# Designing a minibinder against a DUF1488 domain-containing protein

The target is a DUF1488 domain-containing protein from Betaproteobacteria.

Target sequence: MQIIFPKQSAIDPDTMGVAFPVEVDGVRRRVLISTEALEDHFGGDHNPDKKSVFEANRHIIEAKARQIIESGAQGDVLLRTAMF

Starting binder sequence: MSKKEKKLLKKAEMLLKLLDENGYEMFEVIGEEDLFRKFEKVVKKISKKAARKLKKAYKKFKKNPDDEKSAEKYVKEIKEILRETIKELEKKQ

Here is the predicted structure of the unmutated complex.
Amino acid sequence: MQIIFPKQSAIDPDTMGVAFPVEVDGVRRRVLISTEALEDHFGGDHNPDKKSVFEANRHIIEAKARQIIESGAQGDVLLRTAMF
Amino acid sequence: MSKKEKKLLKKAEMLLKLLDENGYEMFEVIGEEDLFRKFEKVVKKISKKAARKLKKAYKKFKKNPDDEKSAEKYVKEIKEILRETIKELEKKQ
């Protein structure tokens, strides 16, 4: 299983969390980290710029997404506060 | 302006701001169809005319989705439609 994280990201307008891509064996999938997780674990509770909070902690967040995908998760990956 | 209309205005303004800040990258990350549906949902509650314009812009974009000029044009068209939609809602004040 080859997992690659492109450097793109965007605020999801429905949840206001941060969405970012992952490529799993060449197939593009979407990861979403909740606003709550960013606030609880990455200092987002005092920084309204959630995309900046995400980018500063991207390596840790991507590592969690990798673990979940390697465990067999399919489709969109949702990173909730309890996972950190 | 009603509470419902104030909420719609804030949502349209937020969508415009996010699109202005992220450009086409927003579509690549979230998904082109998913994002179109999110824009359409807000716009059609304010203006059916604007929603028809948005759908036409999306159909035109889908003819050549990998072309950089096509993507830039689509982003520009959505921004104009959002601005028009915001102005239309503000006229009701």
């Amino acid at each position: 299983m080859q997992i690659i994280f492109p450097k793109q990201s965007a605020i999801d307008p429905d949840t206001m969390g941060v969405a970012f891509p992952v490529e799993v064996d060449g197939v593009r999938r979407r990861v979403l980290i909740s606003t709550e997780a960013l606030e609880d674990h990455f200092g987002g509770d005092h920084n309204p710029d959630k995309k900046s909070v995400f980018e500063a902690n991207r390596h840790i967040i991507e590592a969690k997404a990798r673990q979940i995908i390697e465990s067999g998760a399919q489709g969109d990956v949702l990173l909730r506060t309890a996972m950190f | 302006m009603s509470k419902k209309e104030k909420k719609l205005l804030k949502k349209a303004e937020m969508l415009l701001k996010l699109l202005d800040e992220n450009g086409y990258e927003m579509f690549e990350v979230i998904g082109e169809e998913d994002l179109f549906r999110k824009f359409e949902k807000v716009v059609k509650k304010i203006s059916k005319k604007a929603a028809r314009k948005l759908k036409k812009a999306y159909k035109k974009f889908k003819k050549n989705p990998d072309d950089e000029k096509s993507a830039e044009k689509y982003v520009k068209e959505i921004k104009e439609i959002l601005r028009e939609t915001i102005k239309e809602l503000e006229k009701k004040q």

All structures and binding effects described here are computed, and only experiments could confirm them.

## 1. E25->R

In the binder's second helix, E25 packs against target Q8 and hydrogen-bonds to the backbone of target S9. The predicted verdict on E25->R is sharply reduced binding. The variant has no reliable placement on the target. Arginine may be unable to replace the backbone bond, and the starting design is retained.

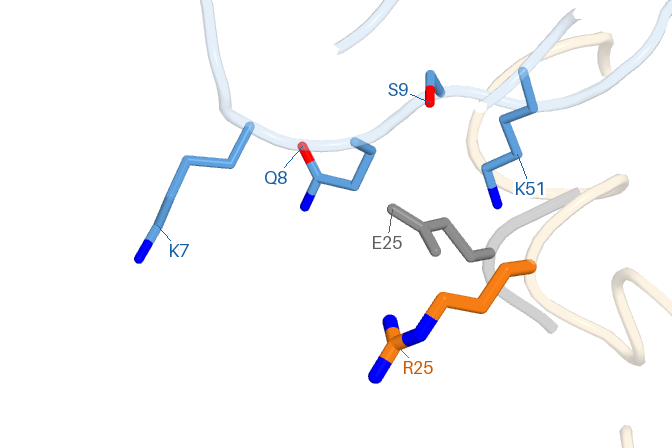
E25->R near target K7, Q8, S9 and K51, with the old side chain gray, the new one orange and target residues blue. Throughout, dashed lines are the polar contacts of just the one model drawn; the text follows the consensus of the predictions, so the two can differ.

## 2. M26->Y

The next binder residue, M26, rests on target A10 and P13. In the prediction, M26->Y appears to improve binding. Tyrosine keeps both contacts and adds a hydrogen bond to the backbone of target I11, although binder N22 and E25 lose their hydrogen bonds. A broad ring plausibly suits these small nonpolar side chains. The edit is carried forward.

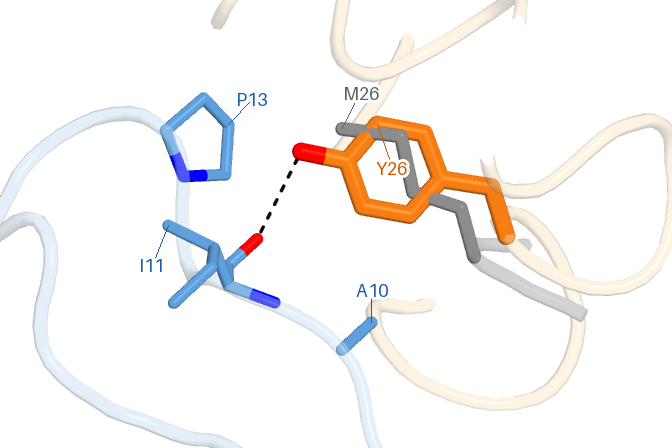
M26->Y with target A10, I11 and P13.

## 3. L15->H

L15, in the binder's first helix, only grazes target P13. The L15->H variant's predicted affinity increases, and it becomes the best design so far. Histidine is just as marginal a contact, but its surroundings shift: binder M14, L18 and N22 gain packing on target P13, M16 and A10, respectively, while binder K11 and Y26 lose their bonds to the target backbone. Any benefit is probably indirect.

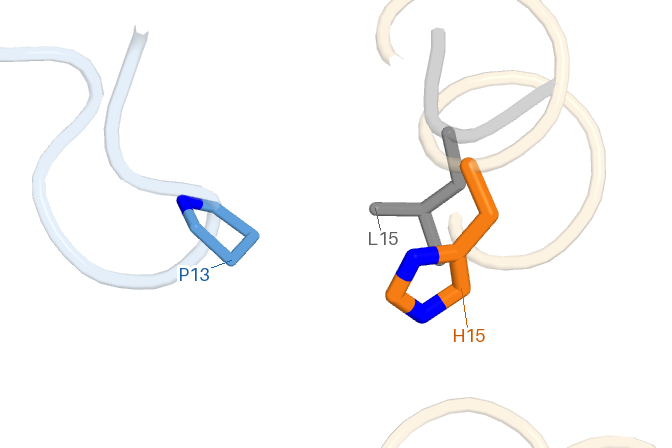
L15->H with target P13.

## 4. I30->M

Here I30->M is examined, in the binder's second helix, where isoleucine packs against target D12 and P13 and its backbone hydrogen-bonds to target R30. Predicted binding is greatly diminished, and no dependable bound arrangement emerges. Flexible methionine may support this part of the helix less well than branched isoleucine, which is retained.

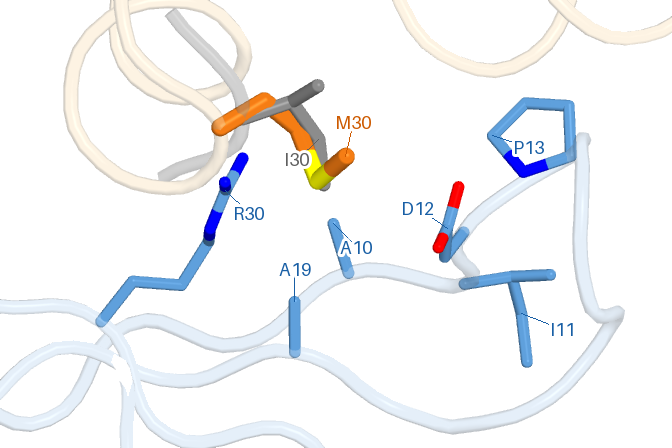
I30->M with target D12, P13, R30 and nearby residues.

## 5. M14->T/L18->N

In the binder's first helix, M14 touches target P13, while L18 covers target I11, P13 and M16. The predicted verdict on M14->T/L18->N is improved binding, and both edits are kept.

Binder T14 packs against target I11 and P13. Binder N18 meets target A10 and hydrogen-bonds to the backbone of target I11, a bond that binder N22 gives up. Binder K11 also gains a salt bridge to target D14. Shorter side chains may let the helix settle more favorably, but neither edit can be credited alone.

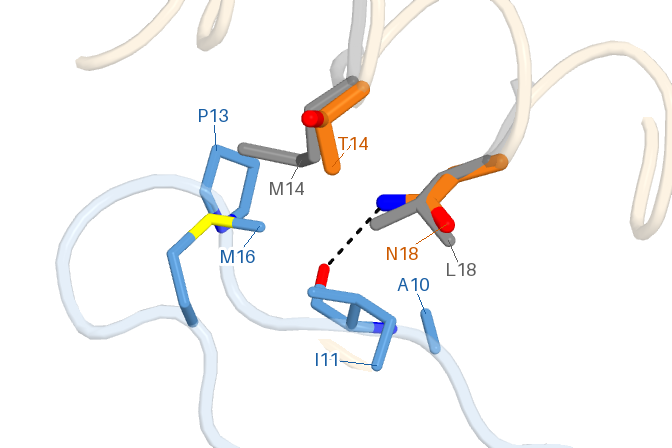
M14->T/L18->N with target A10, I11, P13 and M16, the old binder superimposed on the new pose.

## 6. N22->L

Binder N22, further along the first helix, now hydrogen-bonds to the backbone of target S9. N22->L appears to improve the modelled binding and is carried forward. Leucine gives up that bond and lies against target Q8. Packing against the glutamine may be worth more here than a hydrogen bond for which water competes.

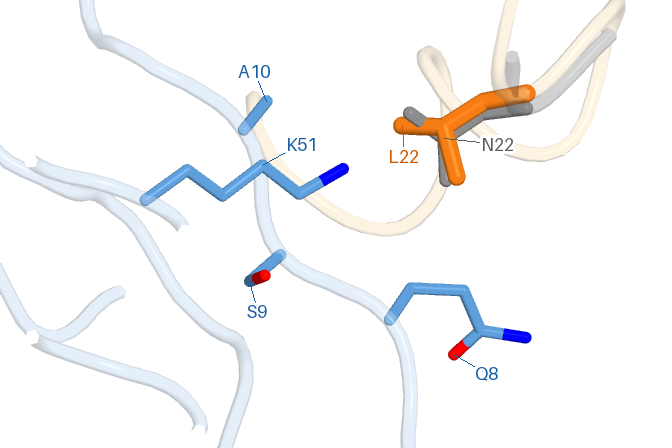
N22->L with target Q8, S9, A10 and K51.

## 7. E25->K

In the best design so far, binder E25 simply packs against target Q8. The E25->K variant's predicted affinity is roughly maintained, and glutamate stays. Lysine makes the same contact despite its opposite charge. Positive charge alone is therefore unlikely to explain the arginine result, which arose when E25 still had a backbone bond to lose.

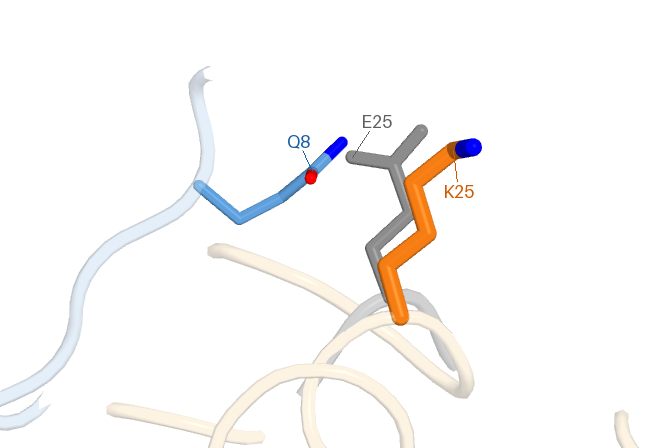
E25->K with target Q8.

## 8. I30->P

Here I30->P is examined, at a binder position now attached through its backbone bond to target R30. Predicted binding is diminished, so isoleucine remains. Proline makes no stable contact, and the salt bridge from binder D34 to target R30 also disappears. Proline restricts the backbone and may distort the helix end that presents both interactions.

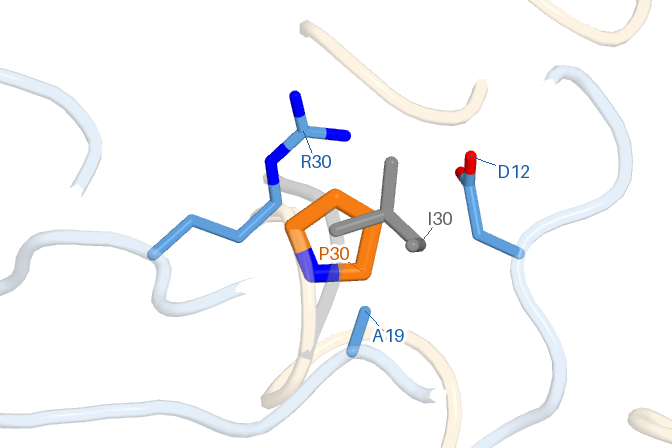
I30->P with target D12, A19 and R30.

## 9. N18->A/L22->M

Binder N18 touches target A10 and bonds to the backbone of target I11, while binder L22 rests on target Q8. The predicted verdict on N18->A/L22->M is reduced binding, and neither edit is kept. Alanine has no lasting contact, and methionine packs against target S9 and A10 instead of Q8. Either the lost bond or the relocated packing could be responsible.

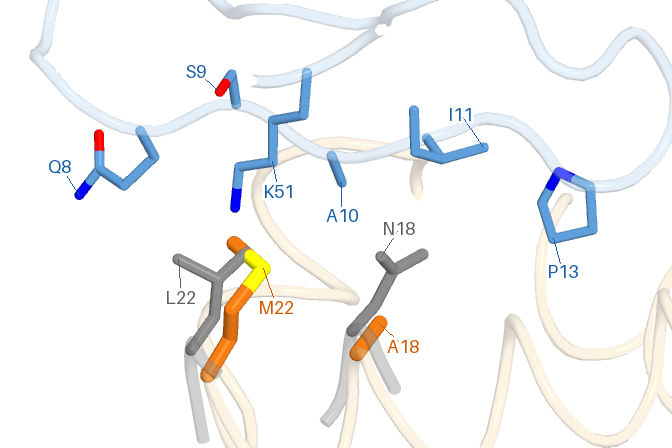
N18->A/L22->M with target Q8, S9, A10, I11, P13 and K51.

## 10. L22->F

Binder L22 shares target Q8 with binder E25. In the prediction, L22->F appears to impair binding severely, and leucine stays. The ring lies against target A10, and neither binder position still packs on target Q8. Being hydrophobic seems insufficient here; the larger, rigid ring probably has the wrong shape.

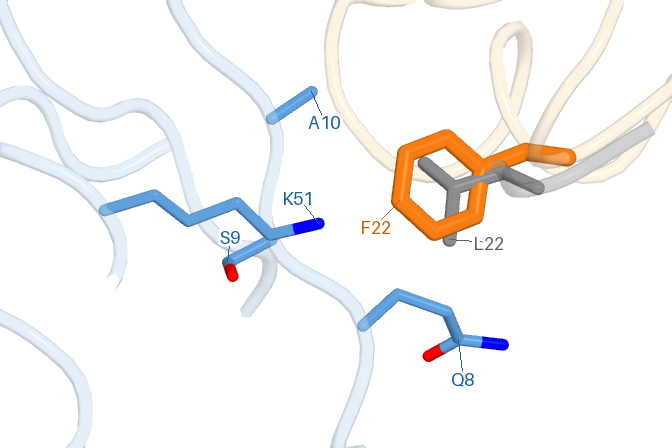
L22->F with target Q8, S9, A10 and K51.

## 11. N18->H

Binder N18 combines packing on target A10 with its bond to the backbone of target I11. The N18->H variant's predicted affinity decreases steeply, so it is set aside. Histidine preserves both interactions and adds packing on target I11, so the contacts do not explain the loss. Its extra bulk may be poorly accommodated.

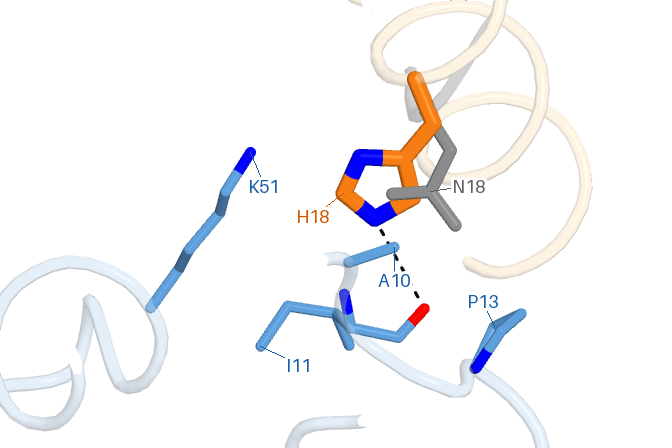
N18->H with target A10, I11, P13 and K51.

## 12. K10->P

Here K10->P is examined, in the binder's first helix, where lysine only brushes target M16. Predicted binding is essentially unaffected, and the edit is not adopted. Proline makes no persistent contact, suggesting that this position contributes little to the interface. Proline usually destabilizes helices, so the result should not be taken as general tolerance.

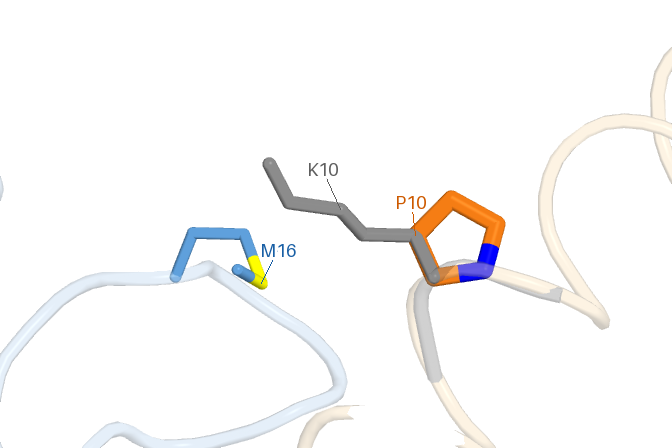
K10->P with target M16.

## 13. N18->L

N18->L restores the binder's original residue in place of the asparagine that contacts target A10 and the I11 backbone. The predicted verdict is greatly reduced binding, with no trustworthy pose, and asparagine is retained. Leucine is similar in size but has no side-chain hydrogen-bonding group. Together with the histidine result, this suggests that the position needs both polarity and compactness, at least alongside binder T14 and L22.

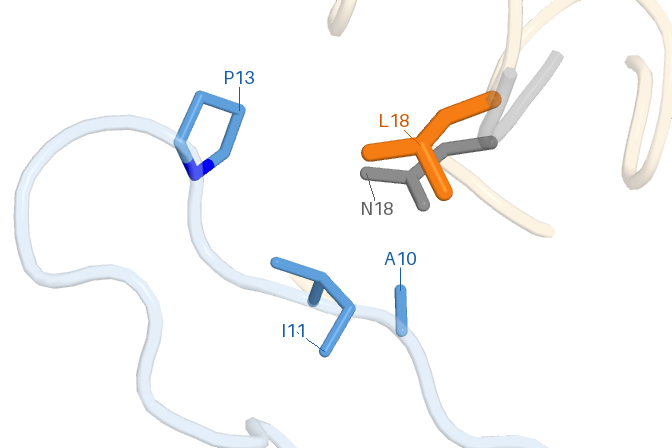
N18->L with target A10, I11 and P13.

## 14. E25->Q

Binder E25 lies against target Q8. E25->Q appears to have little effect on predicted binding, and the best design so far is unchanged. Glutamine keeps the shape and the contact while removing the charge, which suggests that the charge is dispensable.

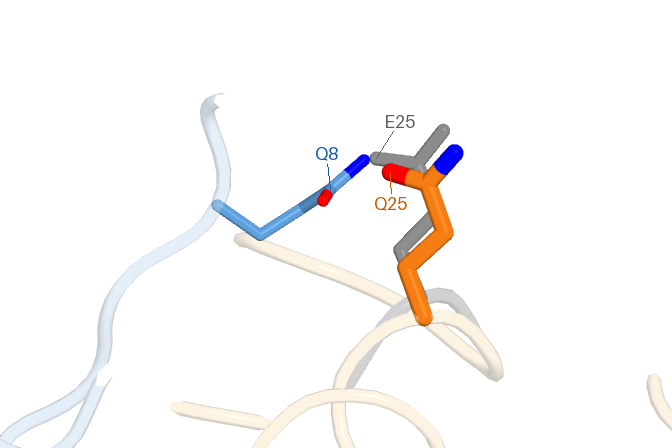
E25->Q with target Q8.

## 15. L22->K

Binder L22 presents a nonpolar side chain to target Q8. The L22->K variant's predicted affinity decreases sharply, and leucine remains. Lysine touches target A10 and bonds to the backbone of target S9, but brings positive charge close to target K51, which loses its salt bridge to binder E21. Repulsion and the loss of leucine's packing probably outweigh the new bond.

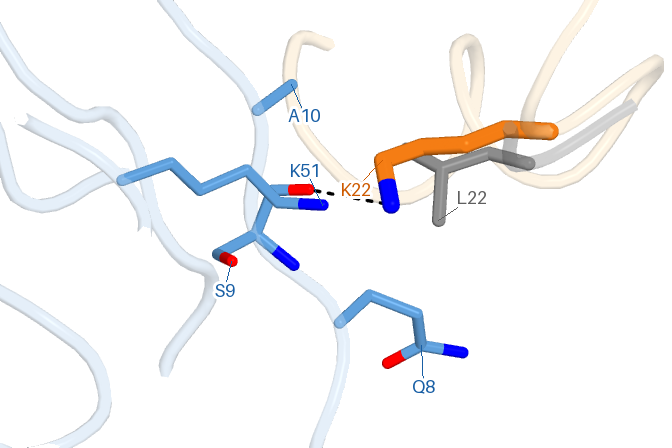
L22->K with target Q8, S9, A10 and K51.

## 16. K38->D

Here K38->D is examined, in the binder's third helix, where lysine forms salt bridges with target D12 and D14. Predicted binding is diminished, so lysine is kept. Aspartate forfeits both bridges and sits near the like charge of target D14, while binder L22 and E25 lose their packing on target Q8. This acidic patch appears to favor a positive partner.

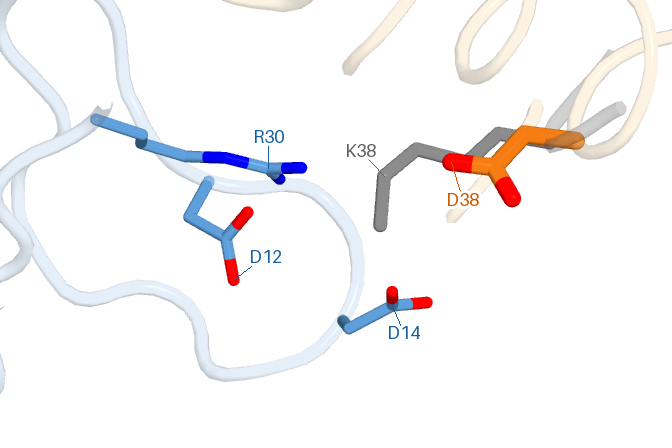
K38->D with target D12, D14 and R30.

## 17. E25->Y

Target Q8 remains the only packing partner of binder E25. The predicted verdict on E25->Y is largely unchanged binding, and glutamate stays. Tyrosine packs against the same residue, as lysine and glutamine do. The position probably has room for varied side chains without rewarding extra surface.

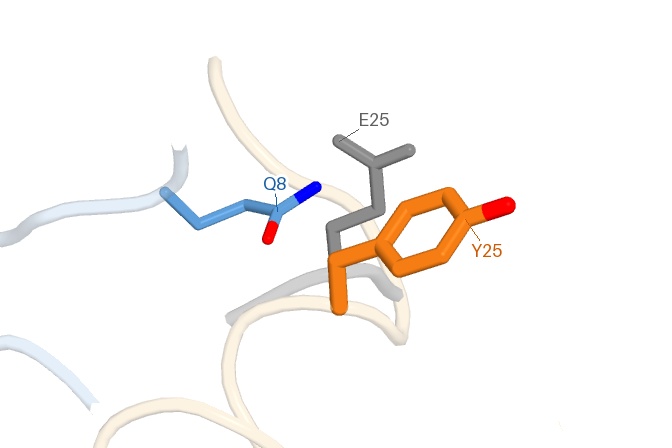
E25->Y with target Q8.

## 18. Y26->L

Binder Y26 now packs against target A10, without its earlier backbone bond. In the prediction, Y26->L appears to impair binding severely, leaving no convincing pose, and tyrosine is retained. Since tyrosine also outperforms methionine, the ring's reach and shape may matter more than hydrophobicity alone.

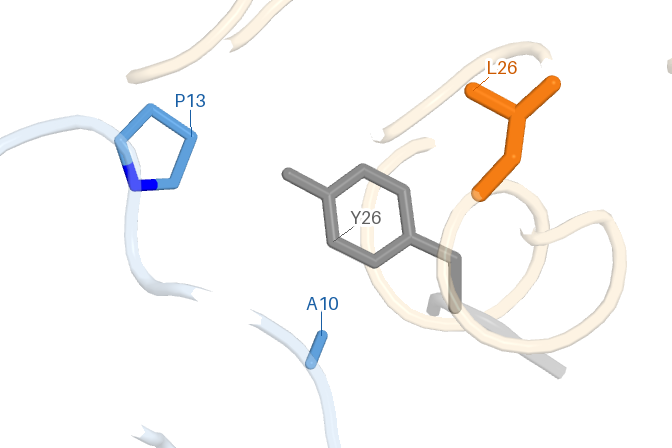
Y26->L with target A10 and P13, the variant superimposed on the earlier design's pose.

## What the target favors

The best design overall is the variant from section 6, carrying M14->T/L15->H/L18->N/N22->L/M26->Y. It is predicted to bind far better than the starting design, and its interface is modelled with confidence.

Final binder sequence: MSKKEKKLLKKAETHLKNLDELGYEYFEVIGEEDLFRKFEKVVKKISKKAARKLKKAYKKFKKNPDDEKSAEKYVKEIKEILRETIKELEKKQ

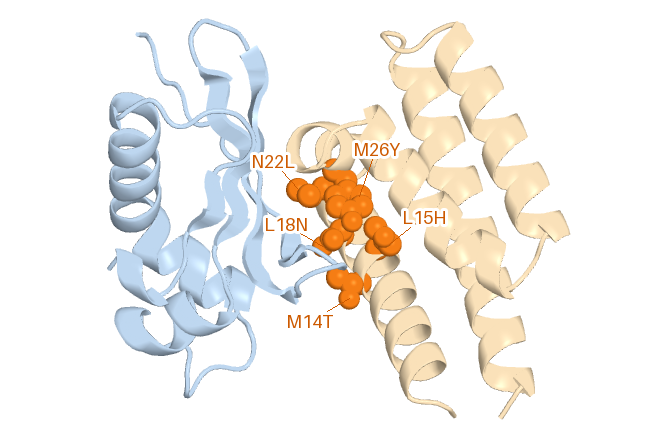
The final complex, with the target pale blue, the binder pale orange and side chains that differ from the start as orange spheres.

The predictions favor close complementarity to the target segment from Q8 to D14. The binder is best served by a compact polar asparagine at 18 for the target I11 backbone, leucine at 22 against target Q8, and an aromatic tyrosine at 26 over target A10. Binder T14 and H15 lie against target P13, and binder V29 covers target Q8, S9 and A19. Isoleucine is preferred at binder position 30, whose backbone bonds to target R30.

Complementary charges surround this center. Binder K38 pairs with target D12 and D14, and binder K11 with target D14. Binder E21, E28 and D34 pair with target K51, R28 and R30, respectively, although among these bridging residues only K38 is tested directly. In the final design, binder positions 10 and 25 tolerate the replacements tried without gaining from them.

The predictions argue against histidine or leucine at binder position 18, phenylalanine or lysine at 22, leucine at 26, methionine or proline at 30, and negative charge at 38. Arginine at 25 also warrants caution, given its effect on the starting design. Across these variants, fit and charge appear to matter more than simply adding contacts.